# Designing a nanobody against a Desulfurellales cytoplasmic protein

The target is a cytoplasmic protein from the bacterial order Desulfurellales, or possibly one domain of it. Its site combines loop residues with parts of neighbouring helices and a strand.

Target sequence: MKTLFYVLKDPSNTMDYYHLFLNVKDLRKKNYDVKIILEGYATSVVQKMSDKNHPLNAAYEDIKGSIVAVCKGCAIATKSLEAAEAQGLPVIGNLDNHVALEPFIKDGYNIIVF

Starting nanobody (VHH): QVQLQESGGGLEQPGGSLRLSCATSGVISGILLRGWYRQAPGKQRELVATFARSGATNYADFVEGRFTISRDNAKNTVYLQMNGLRPEDTAVYYCHARSYDEEIFEIYNYWGQGTQVTVSS

Predicted complex (target, then binder):
Amino acid sequence: MKTLFYVLKDPSNTMDYYHLFLNVKDLRKKNYDVKIILEGYATSVVQKMSDKNHPLNAAYEDIKGSIVAVCKGCAIATKSLEAAEAQGLPVIGNLDNHVALEPFIKDGYNIIVF
Amino acid sequence: QVQLQESGGGLEQPGGSLRLSCATSGVISGILLRGWYRQAPGKQRELVATFARSGATNYADFVEGRFTISRDNAKNTVYLQMNGLRPEDTAVYYCHARSYDEEIFEIYNYWGQGTQVTVSS
């Protein structure tokens, strides 16, 4: 079962992100193929939640391995590009500096917009 | 097949130095991050240092400026220079590489077998 979380929410939505991370962790534990794309303001998650003082830092670190694309254009705009690269996260700009969804649709992913 | 092999571990006195090397056999395409981890008996494996594709480096807080990660791309080798060694640095040190296959959206992690570092008390 292939699941893609297409994540757009601003990281100030702490409660929403708690639920996202909780479900990503649960699905991974149950052997689902779970992938995360960070787009828009969500690209700043990699900068803000990598801070050890952030209340969601531990949860973020637990699921960070599911992040398969950080949007390049958006990461530049949110000043998160360096944080994404320093963490070894894939920075992707294959659709005019942004992340194309078509390859995931073609590969049969269940896409959940967050 | 890709293999990571650490060398340069050993026994050292407090305040001493060691230089760890991690040679890569084979080719890893799409490297995102190279790094060093360590694991002491009965403890979880913990990050020591990373070297990102961009050239950025990152160090665990306990390093306190004592260790330096570097690379030699021509030799496909990553190094960890360890200075000011302390007994609490005693652990098995593992080389790590993280890569990304953008055709299938998969992240791969490669680990070496580990090299023992022992710092006498």

All structures and binding effects here are computed, and none comes from an experiment. Residues are numbered sequentially along each chain, without an antibody numbering scheme.

All three binding loops (CDRs) reach the target. In CDR1, L32 rests on target G88 and P90, and L33 on G88. In CDR2, S54 meets target E85. In CDR3, Y100 and I107 gather around target P90, while F105 lies against target K35, P103 and F104. Salt bridges join binder E106 to target K35 and binder framework residue D61 to target K52.

Every substitution is in the binder. Each mutant is built on and compared with the template, meaning the best design so far.

## 1. Y100N/F105G

If Y100N/F105G is tested, it should come out behind the template. Binder Y100 covers target V68 and P90 and hydrogen-bonds to the V68 backbone, whereas the shorter asparagine keeps only P90. Glycine at 105 gives up the ring that lies on target K35, P103 and F104. New contacts with target A86 and the G65 backbone apparently do not make up for two lost rings, and the template stays.

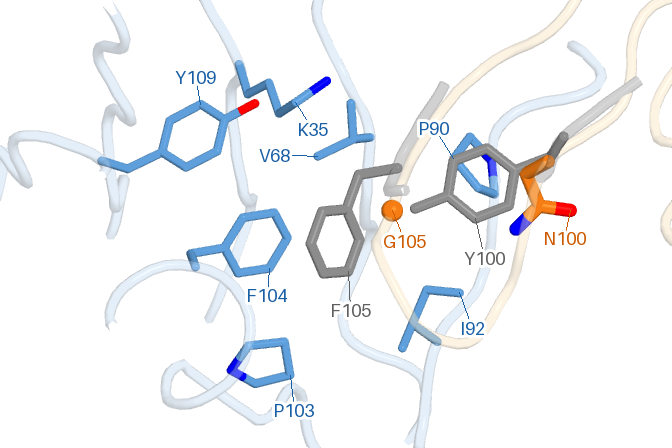
Y100N/F105G near target K35, V68, P90 and F104, with old side chains in gray, new ones in orange and target residues in blue. The close-ups each come from a single predicted structure, whose polar contacts are dashed; the description keeps to bonds found in a majority of the models.

## 2. L32M/T50W

With L32M/T50W, the predicted hold on the target is far looser. In the template, L32 sits on target G88 and P90, and T50 in CDR2 just grazes target A86. The mutant cannot be placed reliably, so its contacts are unknown. Tryptophan may be too bulky, or methionine may fit less well than branched leucine.

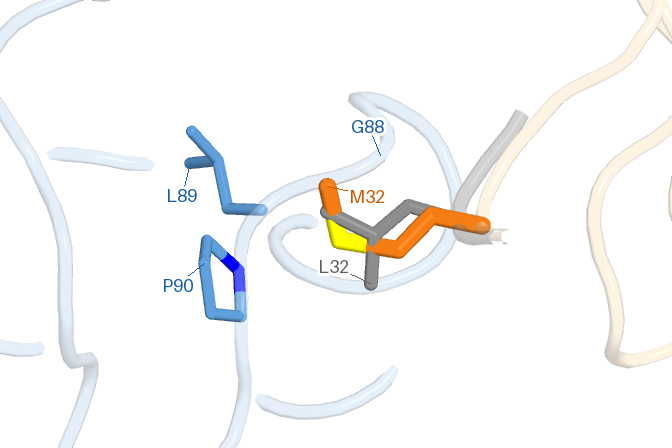
L32M beside target G88, L89 and P90.

## 3. A52W/F105M

Swapping in A52W/F105M is expected to make a much weaker binder. Binder A52 in CDR2 only brushes target E85 and A86, while F105 supplies a flat face for target P103 and F104. No dependable binding mode emerges for the mutant. Crowding at the target helix and loss of the ring at 105 are both plausible causes.

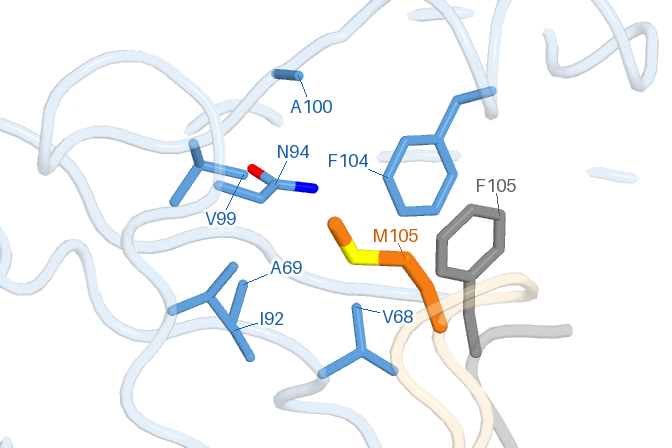
F105M with target V68, I92, N94 and F104.

## 4. S54K/F105Y

S54K/F105Y should finish ahead of the template. Lysine keeps serine's contact with target E85 and adds a salt bridge to it. Tyrosine preserves the ring's packing on target K35, P103 and F104. Elsewhere, binder L33 gains target Q87, and binder A52 and A56 settle against target A86.

Pairing charges while retaining aromatic packing is a reasonable explanation, though neither substitution can be credited alone. This mutant becomes the template.

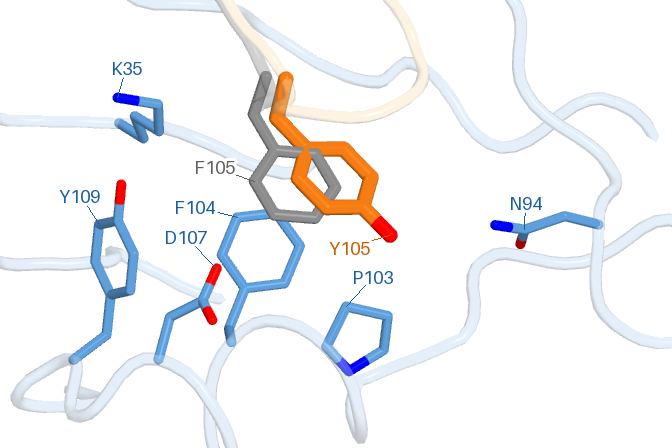
F105Y among target K35, N94, P103 and F104.

## 5. K54M/Y100N

After K54M/Y100N, the modelled hold is about the same. Methionine still lies along target E85 but cannot form the salt bridge. Asparagine keeps target P90 while losing V68, I92 and the backbone hydrogen bond.

Binder Y105 picks up target V99, but the contacts do not really explain why the losses cost so little. Neither lost polar interaction seems indispensable here. The template keeps K54 and Y100.

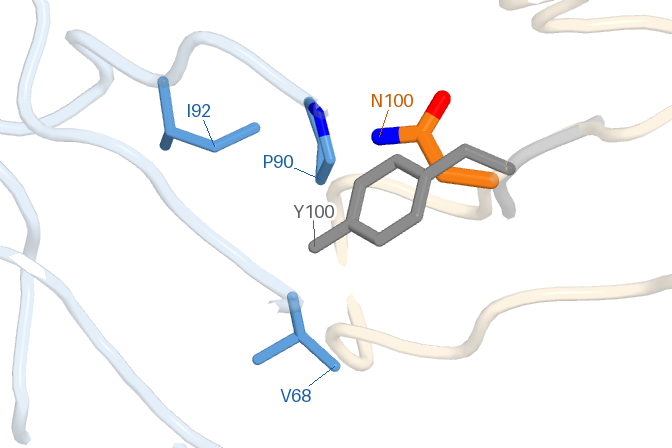
Y100N beside target V68, P90 and I92.

## 6. L32F/Y100Q

Introducing L32F/Y100Q is predicted to weaken binding greatly. The template's L32 and Y100 both touch target P90, so this pair disturbs one patch twice, and the mutant finds no convincing position. Target G88 has no side chain, allowing a close approach that may suit leucine better than a rigid ring. Glutamine may add to the cost.

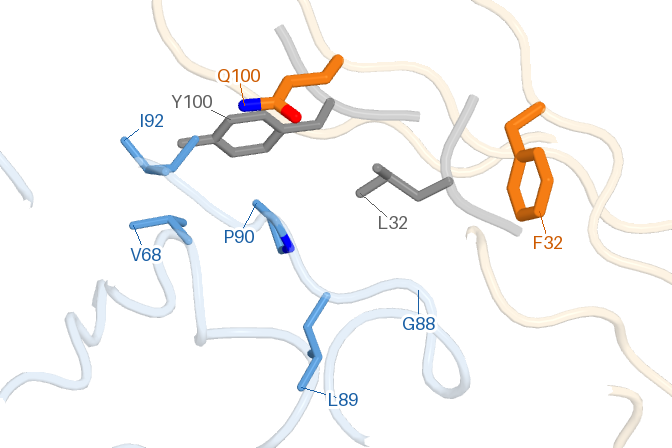
L32F/Y100Q laid onto the template's pose, near target V68, G88, P90 and I92.

## 7. L32Y/Y105G

If tested, L32Y/Y105G should fall far behind the template. A larger, more polar ring replaces the leucine on target G88 and P90, and the side chain covering target K35, P103 and F104 disappears. The resulting arrangement is uncertain. Replacing L32 and placing glycine at 105 have each accompanied earlier setbacks, so either could be responsible.

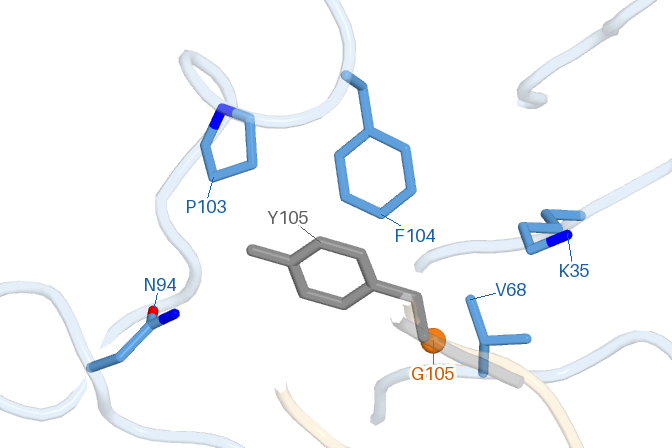
Y105G overlaid on the template's pose, with target K35, P103 and F104.

## 8. A56P/Y105F

The computed effect of A56P/Y105F is a looser hold. Proline touches target A86 as alanine does, and phenylalanine keeps tyrosine's packing partners. The contact that goes is elsewhere, between binder L33 and target Q87. Proline may constrain CDR2 unfavourably, or the hydroxyl at 105 may matter, but the local contacts do not settle the question.

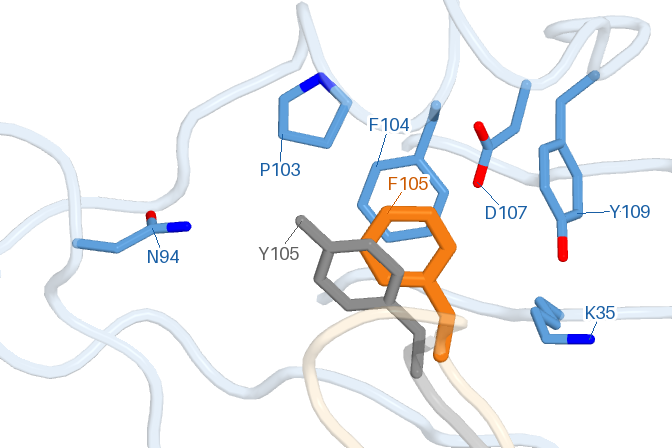
Y105F among target K35, N94, P103 and F104.

## 9. R53K/I107N

Swapping in R53K/I107N is expected to give a stronger binder. Neither arginine nor lysine at CDR2 position 53 makes a lasting target contact. At 107, isoleucine's packing on target V68 gives way to hydrogen bonds with the backbone of target G65 and I67.

An amide can satisfy exposed backbone groups as a hydrocarbon cannot. That is the likelier source of the gain, although an indirect effect of R53K remains possible. Both substitutions enter the template.

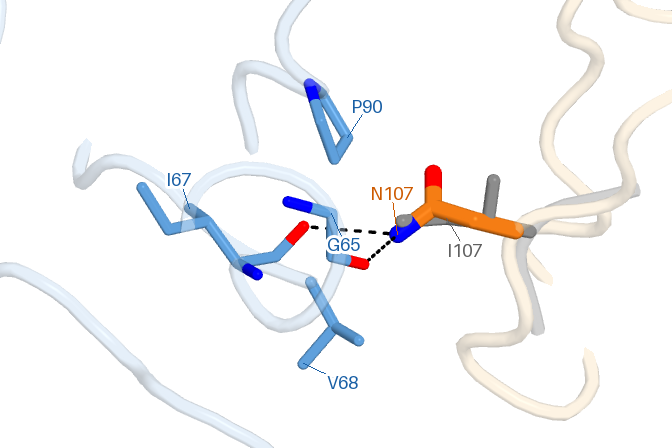
I107N beside target G65, I67, V68 and P90.

## 10. K54A/Y105S

K54A/Y105S should trail the template by a wide margin. In this template, Y105 lies on target V68, P103 and F104 and hydrogen-bonds to target N94, while K54 pairs with target E85. The mutant has no trustworthy bound structure. Alanine lacks the charge and serine lacks the ring and its reach, so two separate attachments probably suffer together.

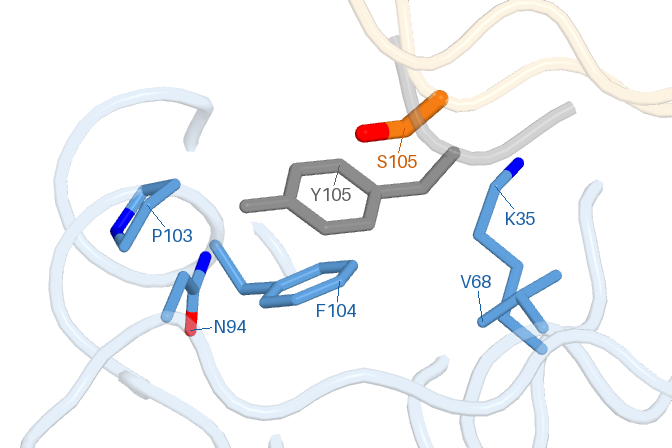
Y105S superimposed on the template's pose, near target V68, N94, P103 and F104.

## 11. Y100V/Y105K

With Y100V/Y105K, the predicted grip is much looser. The two tyrosines cover a largely nonpolar target surface comprising V68, P90, I92, P103 and F104. Where their replacements would sit is unclear. Valine may be too short to cover its share, and lysine may bring a charge where it is costly to bury.

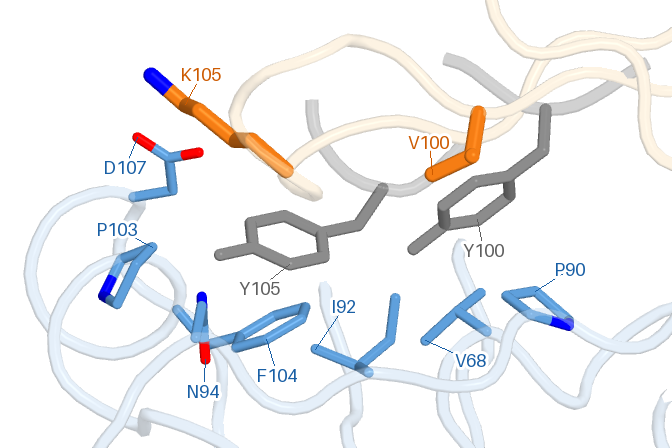
Y100V/Y105K with target V68, P90, I92, P103 and F104.

## 12. L33V/Y100F

Introducing L33V/Y100F is predicted to leave a weaker binder. The shorter valine retains target G88 but no longer reaches Q87. Phenylalanine stays on target V68 and P90, without the backbone hydrogen bond or the contact with I92. Each substitution gives something up, and this pair alone cannot show which loss matters.

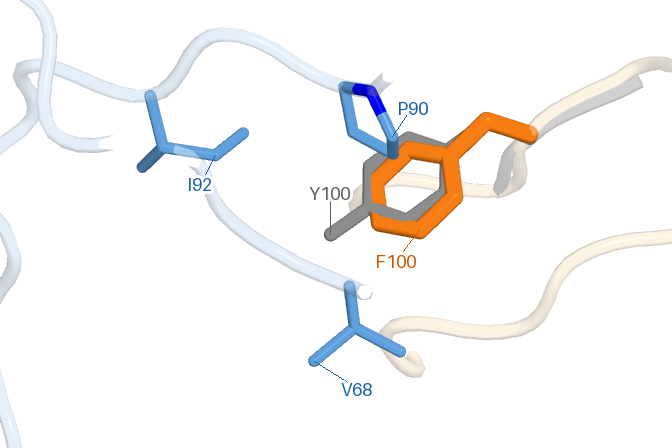
Y100F against target V68, P90 and I92.

## 13. L33S/K54G

If L33S/K54G is tested, it should land far behind the template. Serine loses leucine's contacts with target Q87 and G88, and glycine leaves only a glancing touch on target E85. The binder also shifts, breaking the salt bridges from its D61 and E106 to target K52 and K35. This suggests that L33, K54 or both help to orient the whole nanobody.

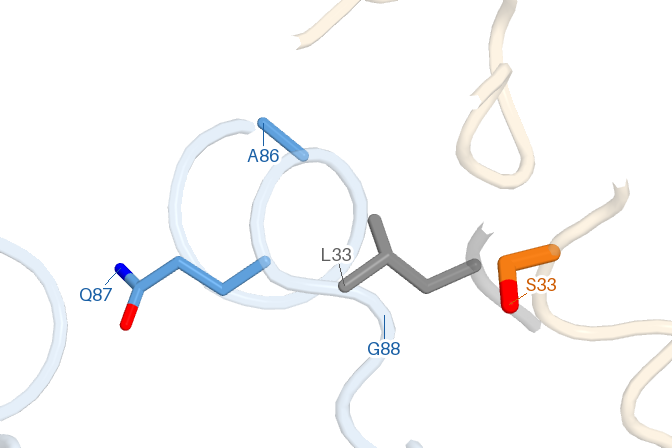
L33S beside target A86, Q87 and G88.

## 14. K54Y/A56I

K54Y/A56I loosens the modelled hold greatly. Tyrosine touches target E85 without pairing with its charge, and isoleucine spreads from target A86 onto E85. Further away, binder D61 loses its salt bridge, Y100 loses target I92, and Y105 gains target K35 but loses its hydrogen bond to N94.

Since the K54M mutant tolerates losing the charge, added bulk against this helix is the more appealing explanation.

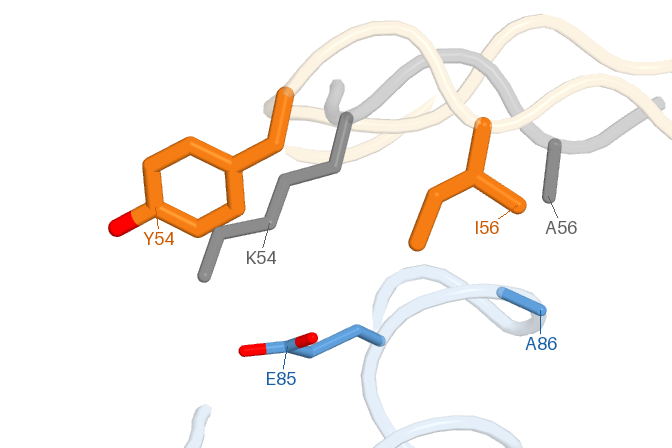
K54Y/A56I against target E85 and A86.

## 15. G30S/Y100F

Swapping in G30S/Y100F is expected to strengthen binding. CDR1 position 30 has no persistent target contact before or after. F100 again keeps target V68 and P90 while giving up I92 and the hydrogen bond, so the contacts do not account for the gain. Serine might steady the loop, being less flexible than glycine.

Mutant 12 carries Y100F on the same template, so the difference between the two lies in L33V versus G30S. G30S/Y100F is carried forward.

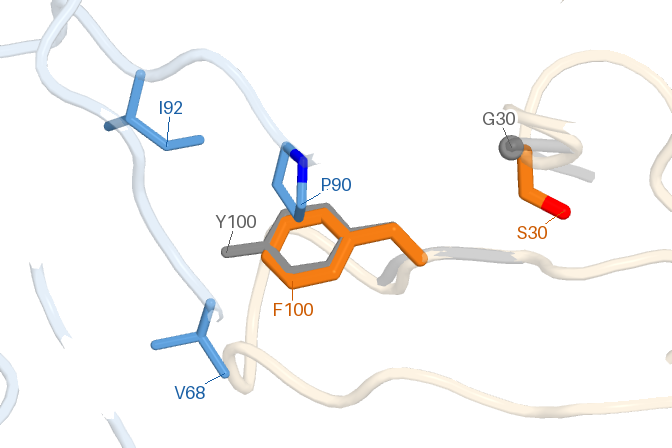
G30S/Y100F with target V68, P90 and I92.

## 16. N58F/N107D

N58F/N107D should come out far behind the template. Binder N58 in CDR2 only skims target A86, and phenylalanine finds no stable contact. D107 loses both backbone partners, target G65 and I67. Binder R98 also loses its hydrogen bond to the target Q87 backbone, although binder E102 gains target I92.

Aspartate resembles asparagine in shape, but its charged side chain cannot donate hydrogen bonds to backbone carbonyls. That may explain much of the decline, though N58F could contribute.

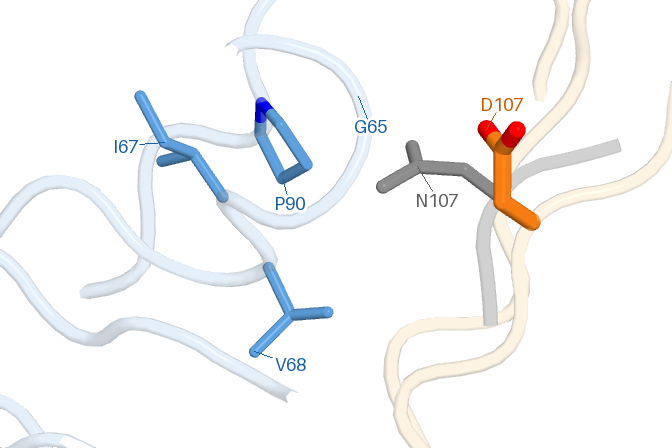
N107D beside target G65, I67, V68 and P90.

## The best design and what the target wants

Mutant 15 is the best design overall and is predicted to bind far better than the start. It carries G30S/R53K/S54K/Y100F/F105Y/I107N, and its interface is modelled with confidence.

Final sequence: QVQLQESGGGLEQPGGSLRLSCATSGVISSILLRGWYRQAPGKQRELVATFAKKGATNYADFVEGRFTISRDNAKNTVYLQMNGLRPEDTAVYYCHARSFDEEIYENYNYWGQGTQVTVSS

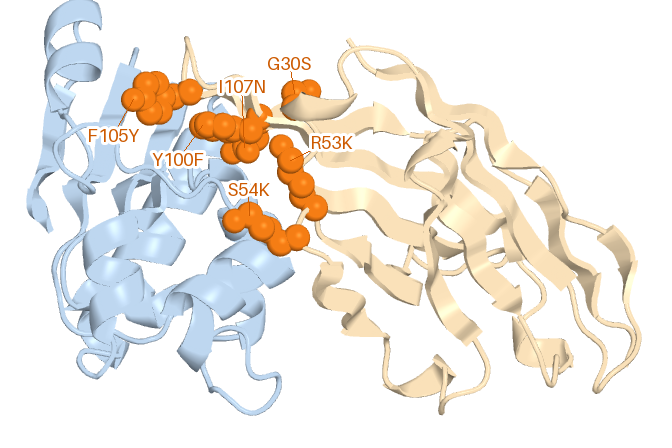
The final complex, with the target in pale blue, the binder in pale orange and side chains that differ from the start as orange spheres.

Because substitutions come in pairs, preferences at single positions are inferences. In CDR3, the predictions favor tyrosine at 105, whose ring finally rests on target K35, V68 and F104 while the residue hydrogen-bonds to N94. They favor a neutral amide at 107 for the backbone of target G65 and I67. Position 100 is more forgiving: phenylalanine covers target V68 and P90 without a hydroxyl, and even asparagine is tolerated in one pairing.

Along the target stretch from E85 to P90, the predictions favor binder leucines at 32 and 33, alanines at 52 and 56, and a long, flexible side chain at 54, with lysine supplying a partner for target E85. Binder D61 and E106 add salt bridges to target lysines, while S30 and K53 accompany gains without steady contacts.

The substitutions to avoid, on these predictions, are replacing L32, shortening 33, cutting 54 down to alanine or glycine, adding bulk near target E85 and A86, removing the ring at 105 and placing a negative charge at 107.